# Side-chain replacements in a minibinder against YhfK

The starting design is a helical minibinder of 94 residues, set against the putative sugar epimerase YhfK. All structures and binding effects here are predicted by computer, and none is measured in a laboratory.

Target sequence: MKIVVLGATGNVGSRFATQAAQAGHDVIAFARRPEAVPQQKNVSVVQGAAEDTEALAAAARGADAVVVSITGKTSDATFMQDRLPGIIEATKKAGVKRLLLVSVFGAGDTVEKASGFATLVYKVALGKFLADKAAADEILQASGLDWTIAYPVNLKDKKALAETAAVKPLRAVAKVPGLPTLPMDNAAGALLNIVTDPSTVHERLLITTPNGWKPAAN

Starting binder: SEEEEDEEILEALYEFYERNMGGYDREEMEEAGKEATLEDLDFLIDLLKQFDDEEVKKLLYFTMAVGLRAMGPSEEVLEFIRKNRKKFREFLGR

The two are predicted to dock like this:
Amino acid sequence: MKIVVLGATGNVGSRFATQAAQAGHDVIAFARRPEAVPQQKNVSVVQGAAEDTEALAAAARGADAVVVSITGKTSDATFMQDRLPGIIEATKKAGVKRLLLVSVFGAGDTVEKASGFATLVYKVALGKFLADKAAADEILQASGLDWTIAYPVNLKDKKALAETAAVKPLRAVAKVPGLPTLPMDNAAGALLNIVTDPSTVHERLLITTPNGWKPAAN
Amino acid sequence: SEEEEDEEILEALYEFYERNMGGYDREEMEEAGKEATLEDLDFLIDLLKQFDDEEVKKLLYFTMAVGLRAMGPSEEVLEFIRKNRKKFREFLGR
């Protein structure tokens, strides 16, 4: 596939770009600072800001998908809300239908799947930060694109698990126990499997540790 | 001694919890705190490293205090305080 990546210099986005390129996909890293994107086979860089709708549309022409893995400063309470409408517009102008948004578990109604102490973390400690993610998720769902929204649990820079990450539709999940922590490489691998799988179109997907979820009743 | 300092830090976090309970349901906070683990609190320490918003940091420290109060004093809790002594001292103004 030909995949445009926003946030290719971030923790998850950089690992996604590397894994996608190693799997034989053509990656277009759309970045403010092209020099910050490591040189890799099958990775090309286009300079631009996420808010530059025309530059993004030009970069995305002929692509199969756009992957959005950007995070603003924590002081920017509307970072995603401000940028996602323009990203959607650019994706449409480029003639691309497929958009994968990397959100976060705890945003919006996903917090209803949290349990015990984790509920406090998301609702009390992080509530303000997560409100922007929730608003952006709603904007994308109304876009008419072939969207998918991924909700990863806590991510850390550590050695990948031998087992694959659990990827589950939110409706299949009763609870996420505790505060599971997933290696960033496992999350990136899950995102690559998601974007290349057309059955994930219009799905809201939890990404967690292999045992970091409990199934909903049938 | 350092052990006395760590115990004083824990007591100061209990006082911080009490001062900031306004607007929360006490029974709900106590029940949620009973489910907290030291691994959960280590995660909250990692979150402090990622956020520069002072309001979010204060809420993270309050959430830690909810868990620490429910756990009570123990060797494991005092070890957690000791490992993060600098962060707690800076937050508490000590």
């Amino acid at each position: 596939m030909k995949i445009v990546v926003l946030g290719a210099t971030g923790n998850v986005g950089s690992r996604f770009a590397t894994q996608a390129a190693q799997a034989g996909h053509d990656v277009i890293a759309f970045a403010r600072r092209p020099e910050a994107v490591p040189q890799q086979k099958n990775v090309s860089v286009v300079q631009g800001a996420a808010e530059d709708t025309e530059a993004l549309a030009a970069a995305a022409r002929g692509a199969d998908a756009v992957v959005v893995s950007i995070t603003g400063k924590t002081s920017d309470a509307t970072f995603m809300q401000d940028r996602l409408p323009g990203i959607i517009e650019a994706t449409k102008k480029a003639g691309v239908k497929r958009l994968l948004l990397v959100s976060v578990f705890g945003a919006g109604d996903t917090v209803e799947k949290a349990s015990g102490f984790a509920t406090l973390v998301y609702k009390v400690a992080l509530g303000k930060f997560l409100a922007d993610k929730a608003a952006a998720d709603e904007i994308l769902q109304a876009s008419g694109l072939d969207w998918t929204i991924a909700y990863p649990v806590n991510l850390k820079d550590k050695k990948a698990l031998a087992e694959t990450a659990a990827v589950k539709p939110l409706r299949a999940v009763a609870k996420v126990p505790g505060l599971p922590t997933l290696p960033m490489d496992n999350a990136a691998g899950a995102l690559l499997n998601i974007v290349t799988d057309p059955s994930t179109v219009h799905e809201r997907l939890l990404i967690t540790t292999p045992n970091g979820w409990k199934p909903a009743a049938n | 001694s350092e052990e006395e300092e760590d115990e004083e830090i824990l007591e100061a976090l209990y006082e911080f919890y009490e001062r900031n309970m306004g607007g929360y349901d006490r029974e709900e906070m106590e029940e949620a705190g009973k489910e907290a683990t030291l691994e959960d609190l280590d995660f909250l320490i990692d979150l402090l490293k990622q956020f520069d918003d002072e309001e979010v940091k204060k809420l993270l420290y309050f959430t830690m205090a909810v868990g620490l109060r429910a756990m009570g004093p123990s060797e494991e809790v005092l070890e957690f305080i000791r490992k993060n002594r600098k962060k707690f001292r800076e937050f508490l103004g000590r």

The binder sits over a largely hydrophobic helical patch of the target. Binder residues A36, D40, L41, L44 and T63 surround target F117, while M29, Y24 and L59 cover the target's L120, V124 and A125. Binder F51 rests against target T74, L126 and F129, and binder D46 forms a salt bridge with target K156.

Each step makes replacements in the baseline, the best binder so far.

## L59→K and T63→L

What happens with L59→K and T63→L, both in helix 4?

The model rates this design more likely to bind, and it becomes the baseline. L63 keeps threonine's contacts with target F117, L120 and V121 and adds V124. K59 stays against target A125 but lets go of V124. Leucine plausibly suits this greasy patch better than a polar threonine, though the two replacements cannot be credited separately.

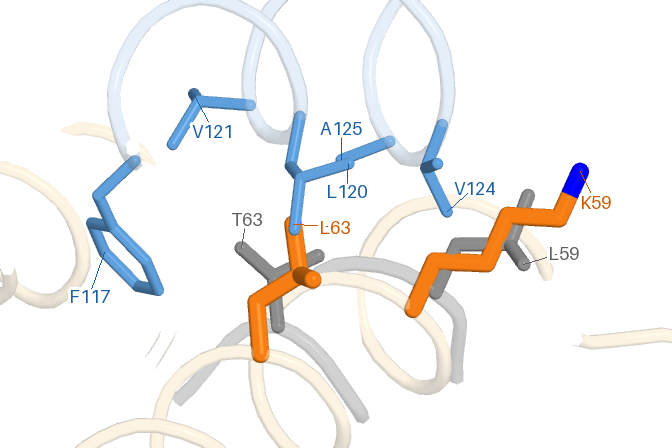
T63→L and L59→K, with old side chains gray, new ones orange, and target F117, L120, V121, V124 and A125 blue. Each close-up shows one of several predicted models, with close polar atoms joined by dashes; the text counts only contacts that most of the models share.

## D46→Y, F51→Y and L63→K

How does the design fare with D46→Y, F51→Y and L63→K?

Predicted binding becomes far less likely, so the baseline stays. The pose shifts, and Y46 loses the salt bridge to target K156. Y51 trades packing on target L126 and F129 for hydrogen bonds to T74 and the A125 backbone. K63 loses target F117 and V121. Placing a charge in the hydrophobic patch is one of several possible costs.

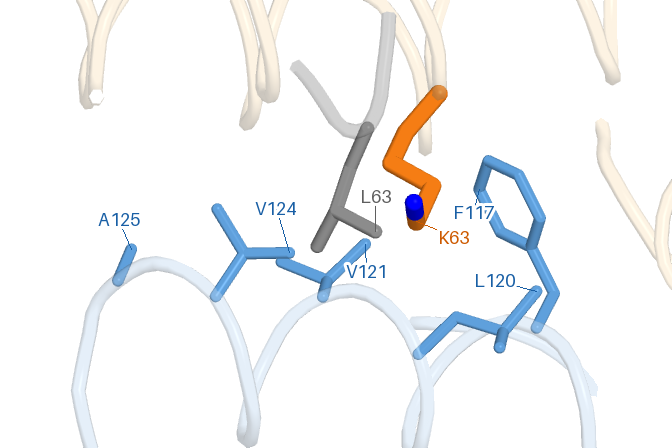
L63→K beside target F117, L120, V121, V124 and A125.

## E35→M, A36→S and F51→L

What do E35→M, A36→S and F51→L do together?

By the model, they make the design less likely to bind, and they are dropped. M35 in helix 2 settles against target G116, and the neighbouring S36 still meets target F117. Binder L51 keeps target T74 but loses L126 and F129, suggesting that leucine cannot span the surface the aromatic ring covers.

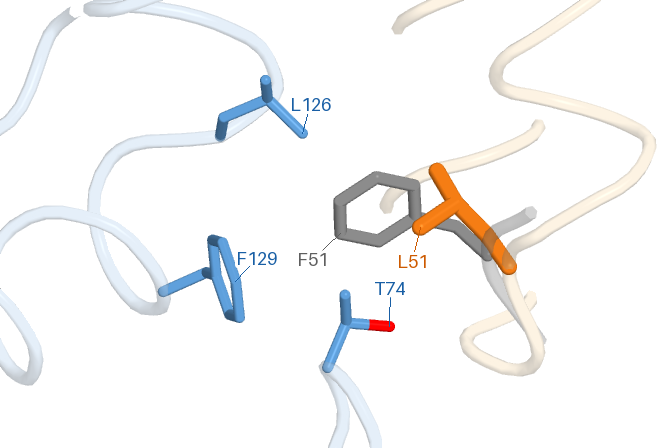
F51→L with target T74, L126 and F129.

## F51→L and L63→W

What if F51→L is paired with L63→W?

The pair is far less likely to bind in the model, leaving the baseline unchanged. L51 again reaches only target T74. W63 loses target F117, while binder Y24 and A32 come away from target V124 and L120. Lost packing at either site could contribute.

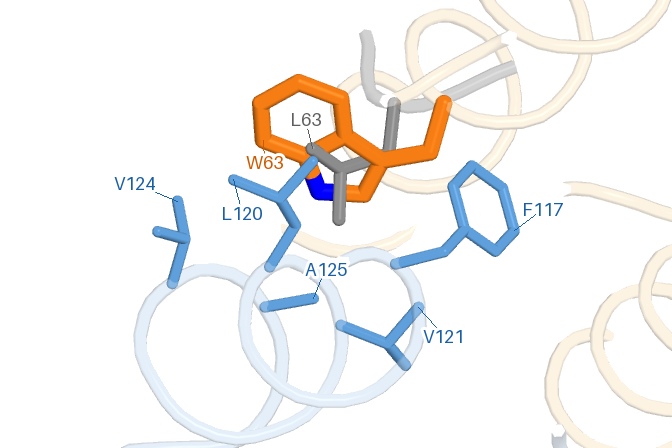
L63→W among target F117, L120, V121, V124 and A125.

## L63→W

What does L63→W do alone?

It too leaves the design far less likely to bind, according to the model, and leucine stays. Tryptophan touches the same four target residues, but binder A32 loses target L120, binder D52 loses its backbone hydrogen bond to target T74, and binder E55 loses a salt bridge to target K128. Despite two new hydrogen bonds elsewhere, the bulky ring seems to disturb the surrounding fit.

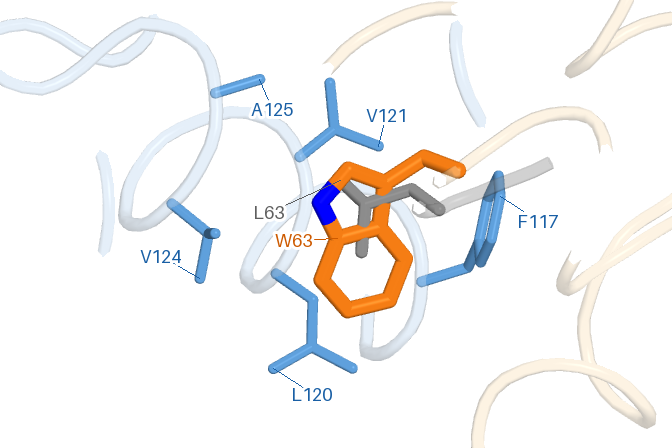
L63→W against target F117, L120, V121, V124 and A125.

## M21→V, Q50→M and V66→L

Where do M21→V, Q50→M and V66→L lead?

The modelled chance of binding rises, and all three enter the baseline. In helix 3, Q50's hydrogen bond to target N154 gives way to one from the M50 backbone to target T74. L66 only grazes target F117 and L120, and position 21 has no lasting contact before or after. Binder A32 and K59 gain packing on target G116 and V124, so the benefit may lie in how the whole binder settles.

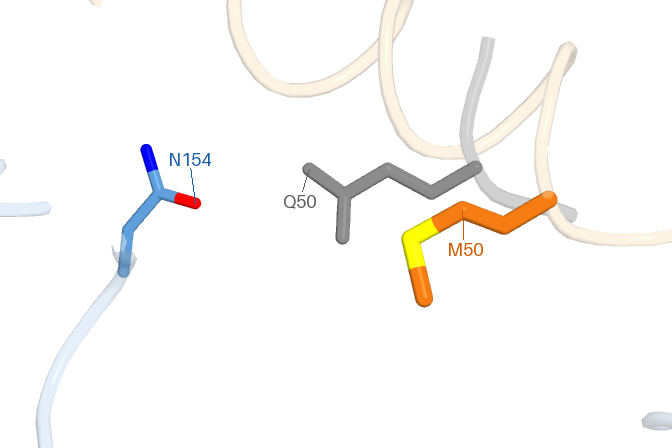
Q50→M near target N154.

## A32→Q and D46→F

How do A32→Q and D46→F compare with the baseline?

The model finds the variant less likely to bind, and neither is kept. Q32 touches target G116 and L120, as alanine does. F46 gives up the salt bridge to target K156 and merely brushes L155, probably a poor exchange for a matched pair of charges.

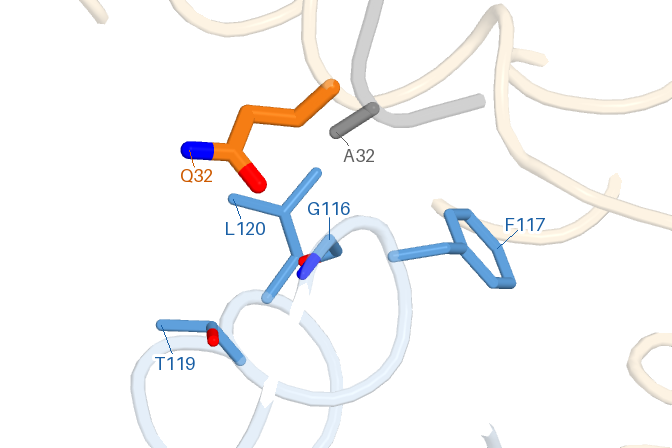
A32→Q with target G116, F117, T119 and L120.

## E39→L, D40→S and L60→W

What follows from E39→L, D40→S and L60→W?

Binding is predicted to be far less likely, and the baseline stands. Beforehand, E39 skims target T181, D40 lies against target F117 and L179, and L60 meets target A125. The variant cannot be placed reliably on the target, so there are no new contacts to explain the result.

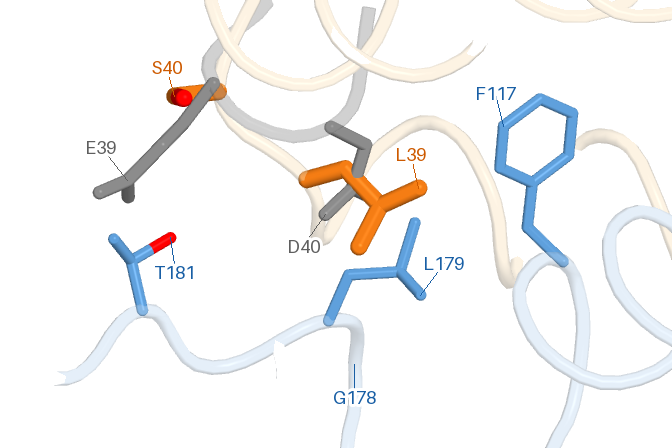
D40→S and E39→L, laid onto the earlier design's pose, with target F117, G178, L179 and T181.

## F43→A

What is the effect of F43→A in helix 3?

By the model, this design is more likely to bind, and it is the new baseline. Alanine keeps the contact with target L179 but leaves N154. Binder D46 now hydrogen-bonds to that asparagine and lies against target K156, while binder D40 bonds to the target's L179 backbone. Removing the ring appears to let these polar partners meet, outweighing binder L47's lost packing on target L126.

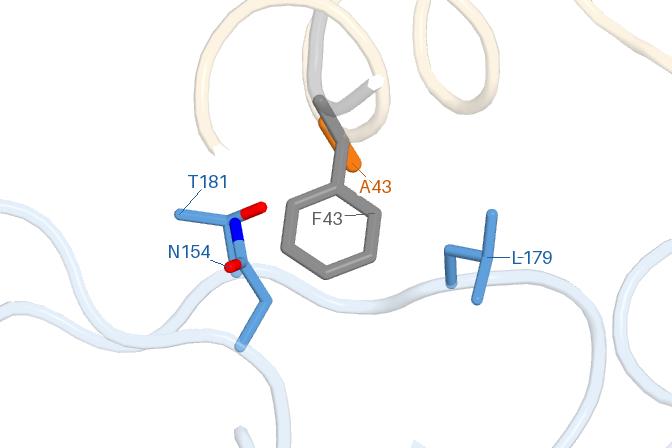
F43→A beside target N154, L179 and T181.

## A32→I

How does A32→I in helix 2 turn out?

The predicted likelihood of binding is about the same, so alanine remains. Isoleucine keeps target G116 and L120 and also reaches F117. The position seems to have room for a larger hydrophobic side chain without needing one.

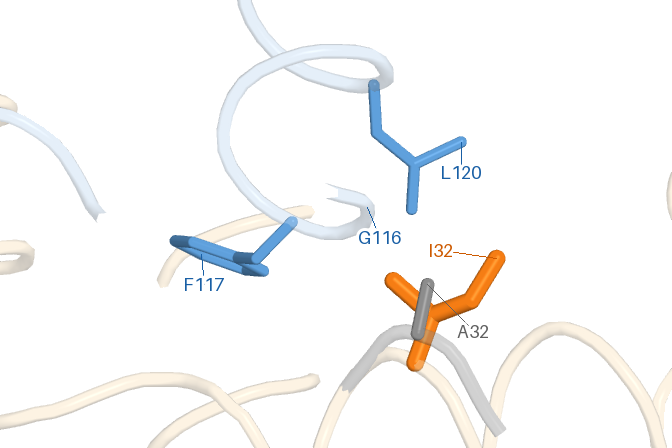
A32→I with target G116, F117 and L120.

## E35→Q, K59→P and L63→Y

What comes of E35→Q, K59→P and L63→Y?

The model judges the design far less likely to bind, and it is set aside. Q35 loses the hydrogen bond to the target's G116 backbone, and P59 loses the one to the target's V124 backbone. Y63 retains leucine's four partners, but binder Y24 parts from target V124. Proline may distort helix 4, and tyrosine may crowd the patch.

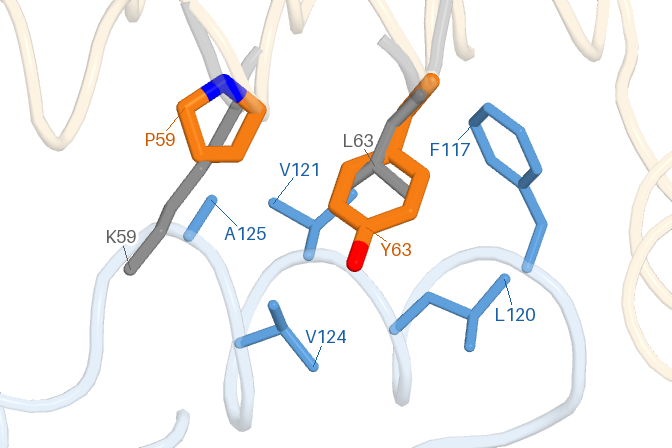
L63→Y and K59→P beside target F117, L120, V121, V124 and A125.

## A43→N, F51→L and L66→Y

And with A43→N, F51→L and L66→Y?

Computed binding is far less likely, and the baseline holds. N43 hydrogen-bonds to target T181 and the L179 backbone, but binder D46 loses its bond to target N154. L51 hardly reaches target T74, Y66 finds no stable partner, and binder L63 slips off target F117. The added polar contacts apparently cannot repay these losses.

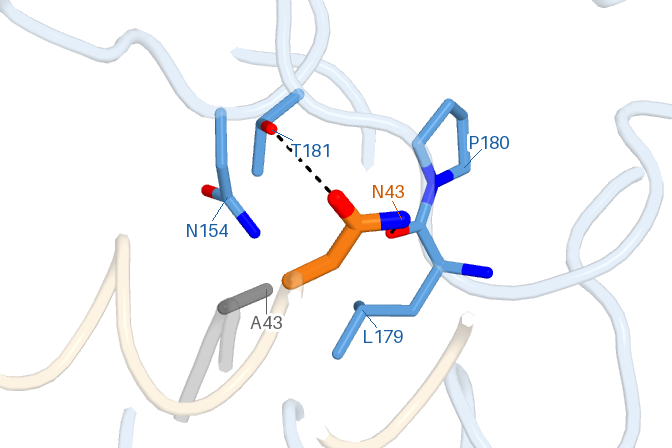
A43→N with target N154, L179, P180 and T181.

## A36→M, L47→F and L60→V

How does the binder respond to A36→M, L47→F and L60→V?

It becomes far less likely to bind in the model, so none is carried forward. M36 stays on target F117, and F47 lies more fully against target V121, L126 and N154. However, the shorter V60 loses target A125, binder L41 loses target F117, and binder D40 and D46 lose their hydrogen bonds. A ring at 47 may push helix 3 out of position.

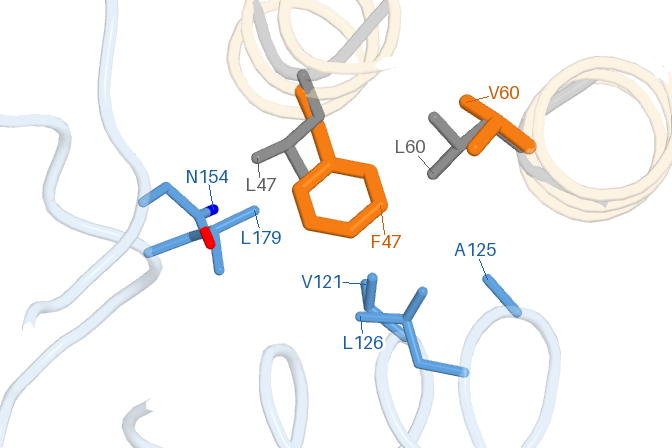
L47→F and L60→V, with the old binder laid onto the new pose, near target V121, A125, L126, N154 and L179.

## D40→W and D52→L

What happens when D40→W and D52→L replace two aspartates?

The model makes binding far less likely, and both aspartates stay. W40 touches target F117 and L179 without the backbone hydrogen bond, while binder A36 and L41 lose hold of F117. L52 loses both hydrogen bonds to target T74. Crowding and the loss of polar anchors are both plausible causes.

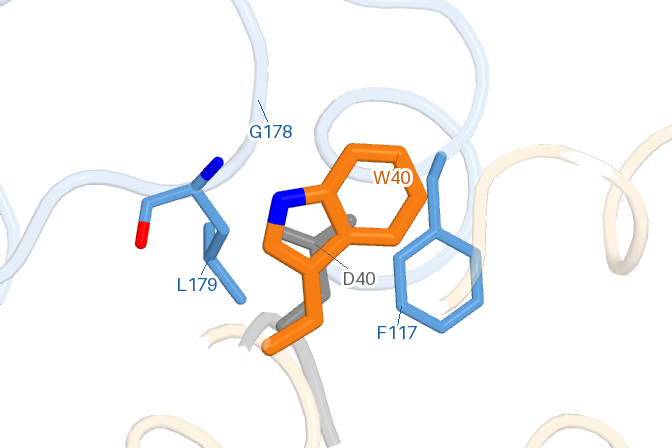
D40→W beside target F117, G178 and L179.

## M29→Y

What does M29→Y do in helix 2?

The design is about as likely to bind as before, by the model, and methionine is retained. Either side chain rests on target L120, so the ring seems to do much the same job. Binder L47 regains target L126 with no clear benefit.

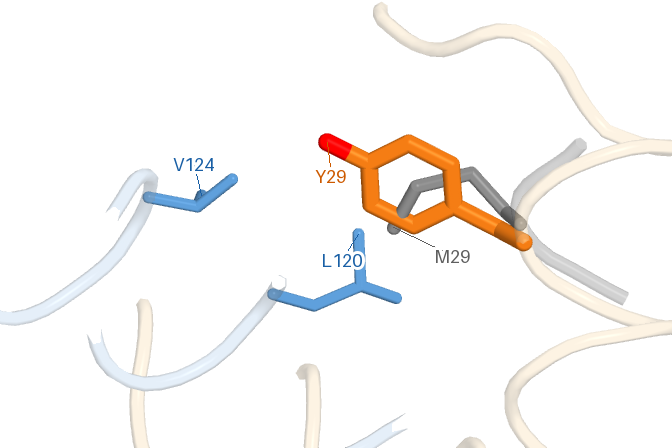
M29→Y with target L120 and V124.

## The resulting design

The best design carries M21→V, F43→A, Q50→M, L59→K, T63→L and V66→L. The model rates it far more likely to bind than the start and is confident of its interface.

Final binder: SEEEEDEEILEALYEFYERNVGGYDREEMEEAGKEATLEDLDALIDLLKMFDDEEVKKKLYFLMALGLRAMGPSEEVLEFIRKNRKKFREFLGR

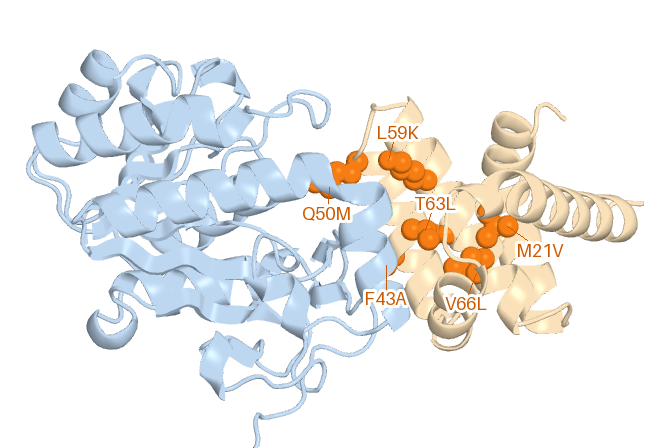
The final complex, with the target pale blue, the binder pale orange and side chains that differ from the start as orange spheres.

## What does YhfK want from a binder?

The predictions favor closely fitted hydrophobic cover for target F117, L120, V121, V124 and A125. Binder L63 is central, supported by Y24, M29, A32, A36, L41, L44 and L60. Binder F51 covers a second patch at target T74, L126 and F129, joined in the final design by M50.

Around these patches, they favor polar anchors: binder D46 with target N154 and K156, binder D52 with target T74, and binder E35, D40 and K59 with the target backbone. A small alanine at 43 appears to give D40 and D46 room to bond.

Extra bulk is tolerated as Y29 or I32, but the predictions argue against tryptophan at 63. They also disfavor lysine or tyrosine at 63, leucine or tyrosine at 51, proline at 59, and removing the anchoring aspartates, although that evidence comes only from combined replacements.